The target is preprotein translocase subunit SecA from Bacillaceae.

Target sequence, possibly a single domain: MYLVHFFENKIELLNQLLGSVPAVGEMITVKGRKGKVTDVNQIDDKHVHVQITVEKVVVKNKLTAADLAKKKKR

Starting nanobody, numbered sequentially along the chain: EVQLVESGGGLVQPGGSLRLSCTASGMTISNDTVGWYRQAPGNQRELAATISNYGLTLYADSVKGRFTISRDKNTVYLQMNSLKPEDTAVYYCHLLKIRGPYDYDHYWGQGTQVTVSS

The predicted pose of the binder on its target:
């Protein structure tokens, strides 16, 4: 059991108790937002600092060719 | 300058209780991770209990259900119930001051002896 502090840059987002230390490259959900682990710094046997990059809201792209084809069939 | 002052240690019979206190001076600790580590003779220092800056608690398996960590303002408490001879150790107050993922400092008290013996 580890007390894991999650950061984005210098800002601590939250901490949680985890049964295992997250791995670099792992996708995790933090407060309902997805984030990718970019670094893991184990402070001691019980305290871990994890750097993540939180997935941002993506502006939707233009309609795909499949969407336009579907409209044509209708 | 941060100073951590422990109190409440002593000699107690098995099954007894003690309440440890740790008061910080020189800074406010309400937003920091604080806890208690212990070291018995011949052993490495080990975590007994910690409470995070968000109030989340973590206990060593050996003390879970018997020890309770709490905090109030600049003081951290460890209520130790149903004490066993195996709990005999020097108990250290610990402050983990976190400013960022790579910017943190450990502060330690001088320790208070807890002895559980018949």
């Amino acid at each position: 059991m580890y007390l894991v502090h999650f950061f984005e840059n210098k800002i601590e987002l939250l901490n949680q108790l985890l049964g295992s230390v997250p791995a670099v490259g792992e996708m995790i959900t933090v407060k309902g937002r997805k984030g990718k682990v970019t670094d893991v710094n184990q402070i001691d046997d019980k305290h871990v600092h994890v750097q993540i990059t939180v997935e941002k809201v993506v502006v939707k792209n233009k309609l795909t060719a499949a969407d336009l084809a579907k409209k044509k069939k209708r | 300058e941060v100073q951590l002052v422990e109190s409440g240690g002593g000699l107690v019979q098995p099954g007894g209780s003690l309440r440890l206190s740790c008061t910080a001076s020189g800074m406010t600790i309400s937003n920091d991770t604080v806890g208690w580590y212990r070291q018995a003779p011949g052993n490495q220092r080990e975590l007994a209990a910690t409470i995070s800056n968000y109030g989340l608690t973590l206990y060593a398996d050996s003390v879970k259900g018997r020890f309770t960590i709490s905090r109030d303002k600049n003081t951290v408490y460890l209520q130790m119930n149903s004490l066993k001879p195996e709990d005999t150790a020097v108990y250290y107050c610990h402050l983990l001051k976190i400013r960022g993922p790579y910017d943190y400092d450990h502060y330690w008290g001088q320790g208070t002896q807890v002895t559980v013996s018949s």

All structures and changes in binding described here are computed predictions, and none has been checked by measurement.

Q: What happens when the binder's CDR2 receives L58A?

A: Predicted binding is weaker than for the starting design. L58 rests against target M1, L17 and K46, and with alanine the binder cannot be placed reliably. A methyl group probably cannot reach the nonpolar surface that leucine covers, so L58 stays.

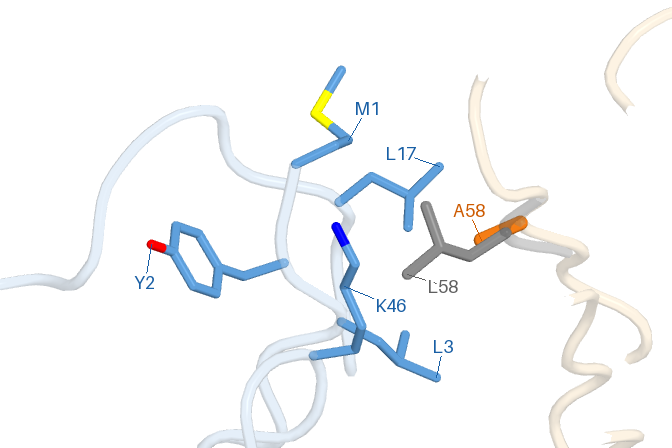
L58A is overlaid on the earlier pose, with the old side chain in gray, the new one in orange and target M1, Y2, L3, L17 and K46 in blue. Throughout, dashed lines are the polar contacts of just the one model drawn; the text follows the consensus of the predictions, so the two can differ.

Q: How does G100V, in CDR3, fare?

A: It is predicted to be deleterious. G100 only grazes target F7, K10 and H49, and the valine candidate has no dependable bound model. There may be little room for a side chain here, or the loop may need a backbone shape that glycine adopts more easily. Glycine is kept.

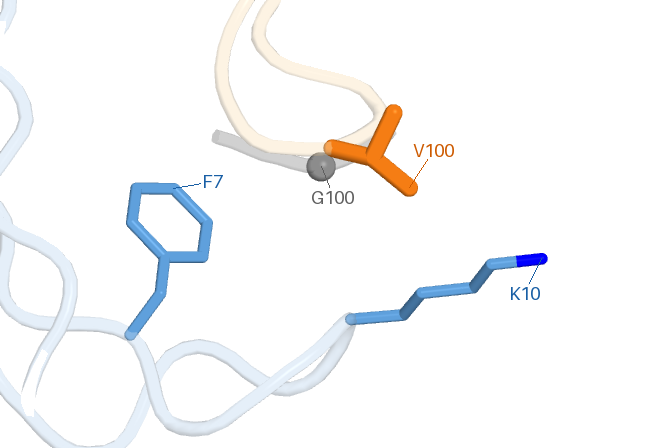
G100V is shown beside target F7 and K10.

Q: What does T33V do in CDR1?

A: It is predicted to be neutral. Threonine and valine are similar in shape, and both make only light contact with target L3, H5 and H47. The hydroxyl seems to contribute little in this setting, and the starting sequence remains the best design so far.

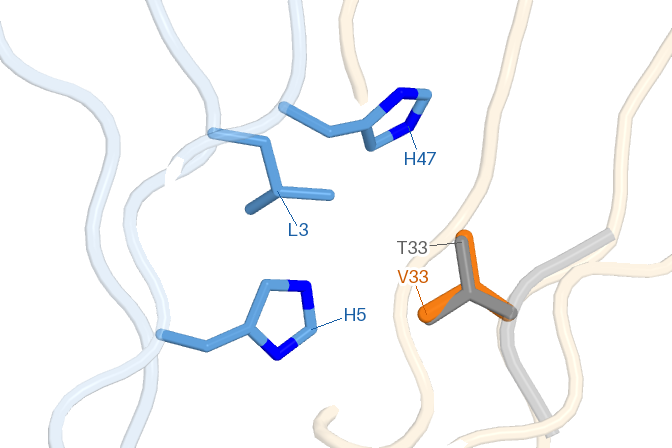
T33V is shown with target L3, H5 and H47.

Q: What follows from S52L in CDR2?

A: The result is a predicted loss. S52 lies against target L3 and hydrogen-bonds to target N15, while the leucine candidate has no trustworthy placement. Leucine's side chain cannot make that bond and may be too bulky for the space, so serine stays.

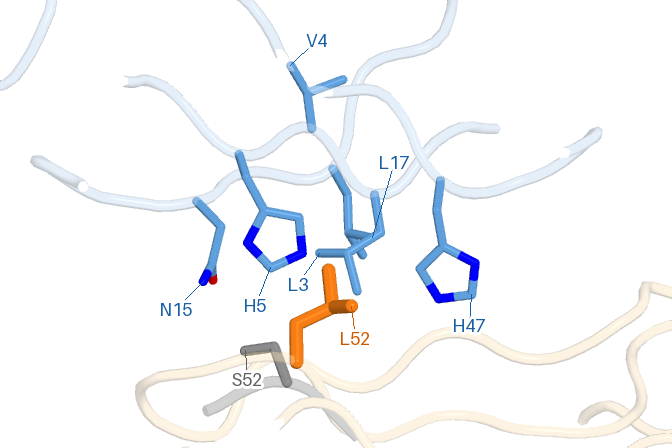
S52L is overlaid on the earlier pose among target L3, V4, H5, N15, L17 and H47.

Q: How does the binder respond to Y102T in CDR3?

A: Predicted binding is about the same. Y102 hydrogen-bonds to target D39 and leans on target N41, whereas threonine merely brushes N41. Giving up these contacts has little apparent cost, which suggests that not every modelled hydrogen bond adds much. The mutation is not carried forward.

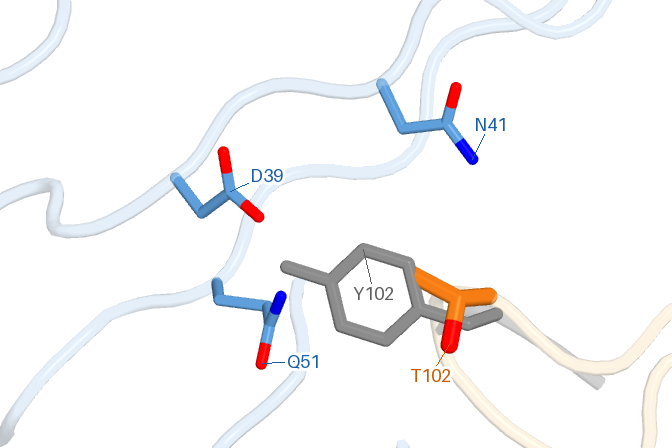
Y102T is shown near target D39, N41 and Q51.

Q: What is the effect of Y54R in CDR2?

A: It brings a predicted gain. Like tyrosine, arginine lies along target L14 and N15, but it also hydrogen-bonds to the backbone of target L13. Elsewhere, binder T33 gains a hydrogen bond to target H5. Arginine's long reach and ability to donate hydrogen bonds may outweigh its closeness to the like charge of target K31. This candidate becomes the best design so far.

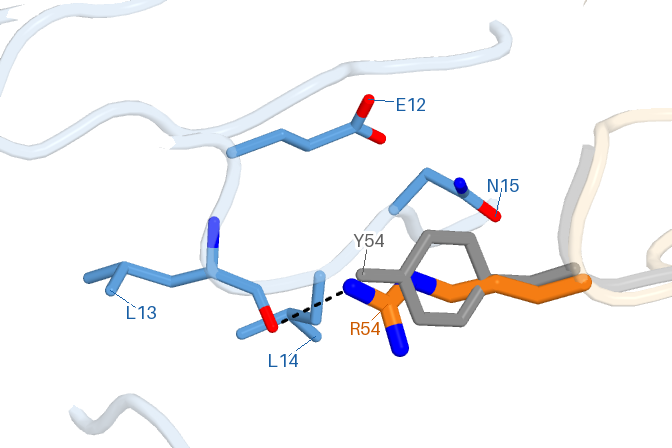
Y54R is shown along target E12, L13, L14 and N15.

Q: With R54 in place, what does H106D do in CDR3?

A: Predicted binding is far weaker. H106 lightly touches target I43 and D44, and no reliable complex emerges with aspartate. Repulsion between the new negative charge and target D44 is a plausible cause. Histidine is retained.

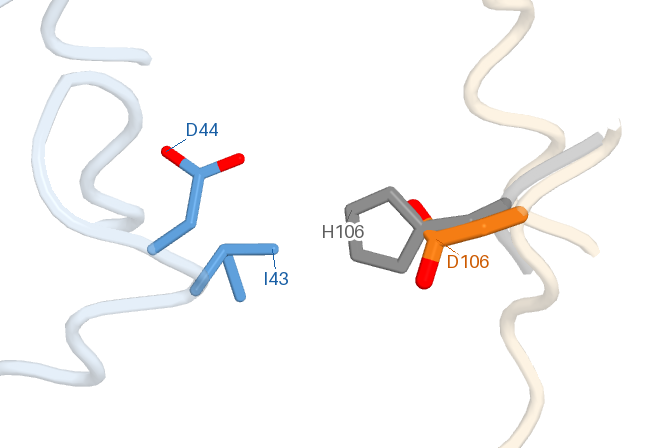
H106D is overlaid on the earlier pose next to target I43 and D44.

Q: What if S52H and L58Y in CDR2 are combined with G100L in CDR3?

A: The predicted loss is large, and none of the three is kept. Beforehand, S52 contacts target L3 and N15, L58 meets target M1, Y2 and K46, and G100 skims target F7, K10 and H49. The new contacts are too uncertain to describe. All three residues grow, so crowding is plausible and would fit S52L and G100V, but no single mutation can be blamed.

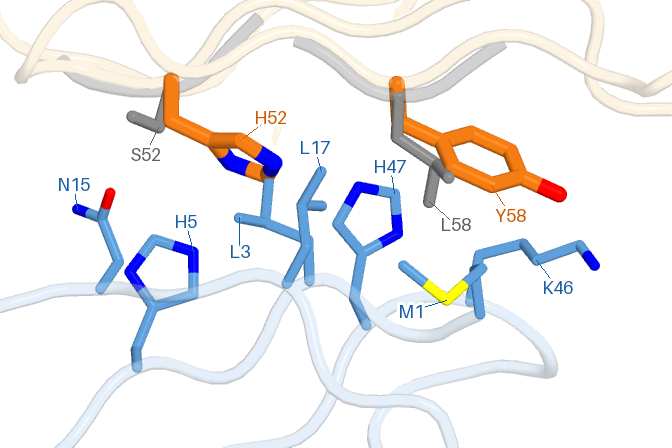
L58Y and S52H are overlaid on the earlier pose with target M1, L3, H5, N15, L17, K46 and H47.

Q: How do R54I in CDR2 and I98T and Y102H in CDR3 fare together?

A: The combination is predicted to be neutral. I54 still touches target N15, but gives up arginine's contact with L14, its bond to the L13 backbone and its closeness to K31. T98 keeps target F7 and H49 but loses H5. H102 preserves the contacts with target D39 and N41 and adds a hydrogen bond to N41. Gains and losses may cancel, or each may be small. The design carrying only Y54R remains the best so far.

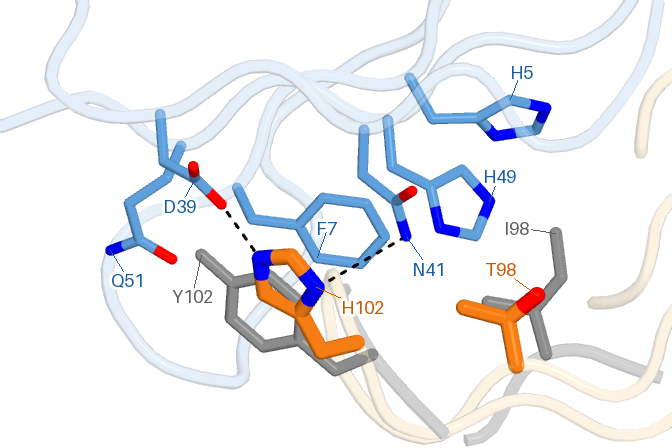
Y102H and I98T are shown with target H5, F7, D39, N41, H49 and Q51.

Q: What comes of T50A in CDR2?

A: This mutation is predicted to be deleterious. In the best design so far, T50 hydrogen-bonds to target H47, and with alanine the binding arrangement becomes uncertain. Losing the hydroxyl and some bulk probably removes support for that histidine, so T50 stays.

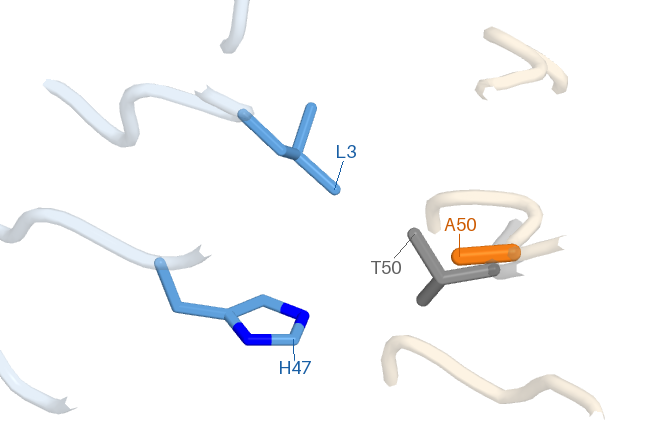
T50A is shown beside target L3 and H47.

Q: What about S52Q in CDR2 with P101H and H106Y in CDR3?

A: Predicted binding is much weaker, and the candidate is set aside. Before the change, S52 bonds to target N15 and touches L3, P101 sits on target F7 with its backbone bonded to N41 and H49, and H106 grazes target I43 and D44. No dependable model shows what replaces these contacts. Enlarging residue 52 is a suspect, given S52L, but the three effects cannot be separated.

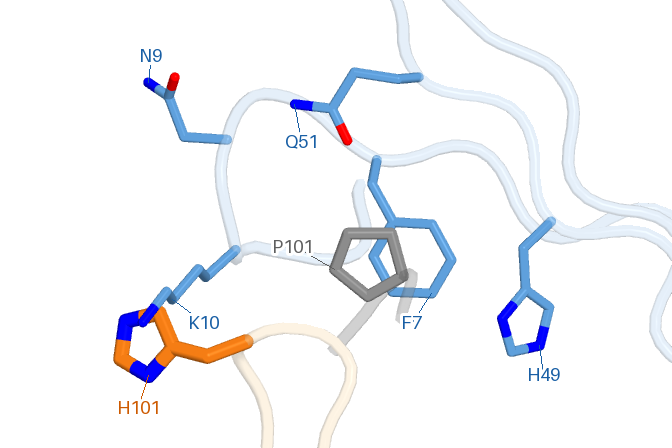
P101H is overlaid on the earlier pose near target F7, N9, K10, H49 and Q51.

Q: What does P101Y do on its own in CDR3?

A: Predicted binding is stronger. Tyrosine keeps proline's contact with target F7 and its backbone bond to H49, and it also spreads over target D39, N41, H49, V50 and Q51. It hydrogen-bonds to the target backbone at D39, V40 and N41, and to the D39 side chain. A broad ring with a polar tip seems well suited to these strands.

Elsewhere, binder Y104 gains a bond to target N41, while binder R54 loses its bond to target L13 and binder Y102 no longer rests on target N41. P101Y joins Y54R in the best design so far.

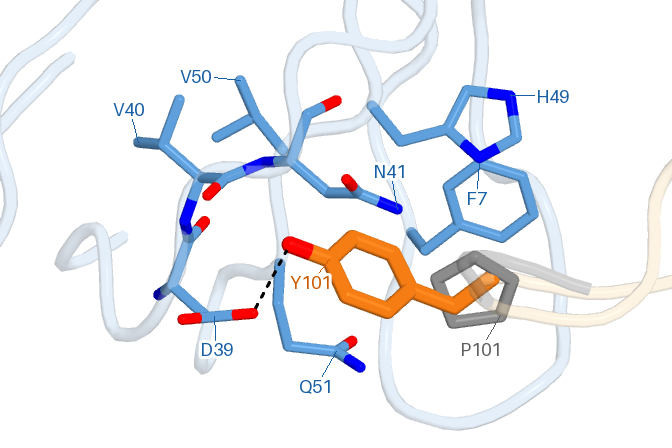
P101Y is shown among target F7, D39, V40, N41, H49, V50 and Q51.

Q: How does Y104L, also in CDR3, compare?

A: It gives a predicted loss. Y104 hydrogen-bonds to target N41 and lies against target I43 and H49, whereas leucine keeps only the H49 contact. A shorter side chain without a hydroxyl apparently cannot span this patch, so tyrosine stays.

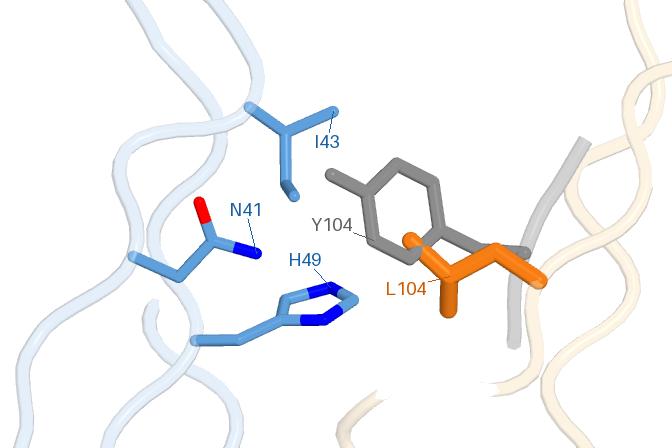
Y104L is shown with target N41, I43 and H49.

Q: What happens with T33S, R54D and G100L, one in each CDR?

A: Together they are predicted to be strongly deleterious, and none is kept. In the best design so far, R54 touches target N15 and bonds to its backbone. T33 has only slight contact with target L3, H5 and H47, as does G100 with target F7, K10 and H49. The candidate cannot be positioned with confidence. Aspartate lacks arginine's reach and donor groups, and G100L recalls G100V, but the share of each mutation is unknown.

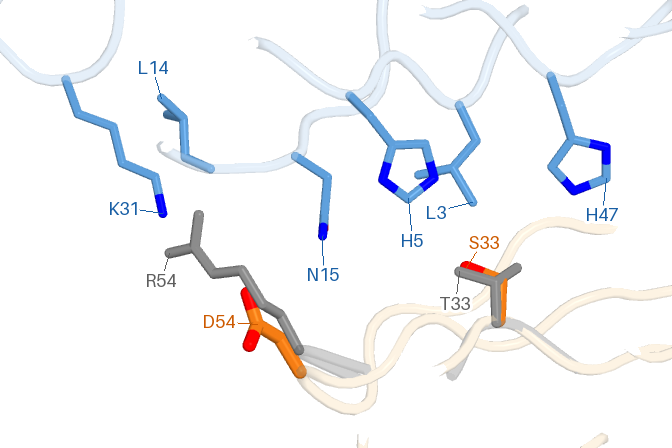
R54D and T33S are overlaid on the earlier pose with target L3, H5, L14, N15, K31 and H47.

Q: What is the result of L56V and T57I in CDR2 plus H106Y in CDR3?

A: The set is predicted to be beneficial, and all three are carried forward. V56 keeps leucine's contacts with target L3, Q16 and L17, and I57, like threonine, only brushes target L17. Where H106 rests against target I43, Y106 hydrogen-bonds to the I43 backbone and to target D44.

Binder R54 also regains its bond to the target L13 backbone, and binder L96 gains contact with target I43. In exchange, the bonds from binder Y37 to target D44 and from binder Y104 to target N41 disappear, as does the contact of binder L58 with target M1. The new tyrosine bonds offer a plausible explanation, although no candidate tests H106Y alone.

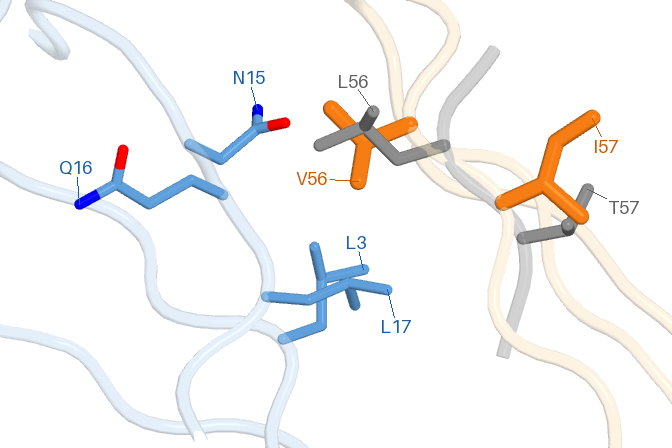
L56V and T57I are shown beside target L3, N15, Q16 and L17.

Q: How does S52D in CDR2 fare alongside Y102F and Y106M in CDR3?

A: There is a large predicted loss, and the candidate is not kept. D52 preserves serine's bond to target N15, but loses contact with target L3 and puts a negative charge near target E12. F102 trades the bond to target D39 for contacts with N41 and I43 and a backbone bond to H49. M106 touches target I43 but makes neither of tyrosine's hydrogen bonds.

Binder Y101 gains a bond to target N41, while in CDR2, N53 loses its bond to target N15, R54 its contact with N15, and V56 its contact with target Q16. Repulsion may shift CDR2, and the lost bonds at 106 may add to the cost, but neither cause is isolated.

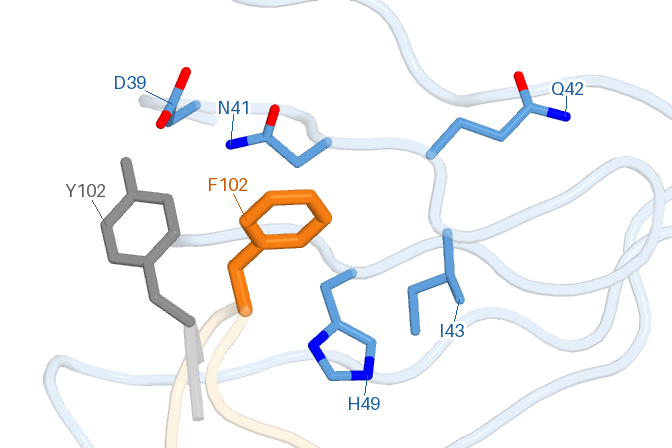
Y102F is shown with target D39, N41, Q42, I43 and H49.

The best design overall carries Y54R, L56V, T57I, P101Y and H106Y. Its predicted binding is far stronger than that of the starting design, and its interface is modelled with moderate confidence.

Final sequence: EVQLVESGGGLVQPGGSLRLSCTASGMTISNDTVGWYRQAPGNQRELAATISNRGVILYADSVKGRFTISRDKNTVYLQMNSLKPEDTAVYYCHLLKIRGYYDYDYYWGQGTQVTVSS

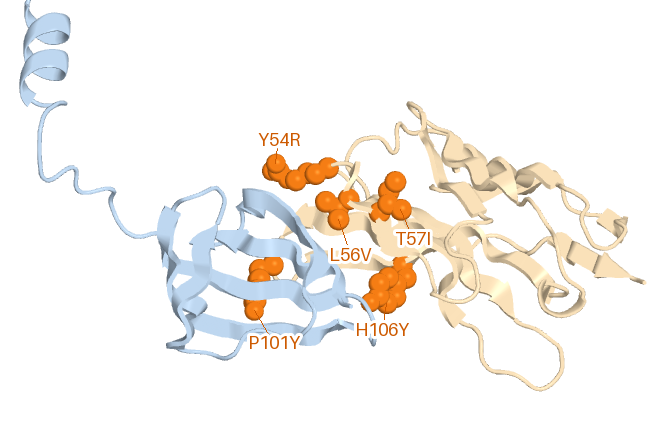
The whole final complex is shown with the target in pale blue, the binder in pale orange and the side chains that differ from the start as orange spheres.

Against this target, the predictions favor a binder that covers the exposed strands and hydrogen-bonds to their backbone as well as their side chains. In CDR3, that means tyrosine at 101 to reach from target F7 to the D39–N41 stretch, and tyrosine at 104 across target I43 and H49. Tyrosine at 106 also appears to suit target I43 and D44, though its support comes from combined mutations. Binder positions 33 and 102 each accept a substitution with little predicted change.

In CDR2, the predictions favor small hydroxyl-bearing residues at 50 and 52, near target H47 and N15, and a long hydrogen-bond donor such as arginine at 54, although isoleucine is tolerated there in one combination. Nonpolar side chains at 56 and 58 cover the area around target L17. Binder N53 and L96 also contact the target, but are untested.

The predictions argue against trimming binder T50 or L58 to alanine, shortening Y104 to leucine, adding bulk at 52 or 100, and placing an acid at 106 beside target D44. An acid at 52, near target E12, is probably also best avoided.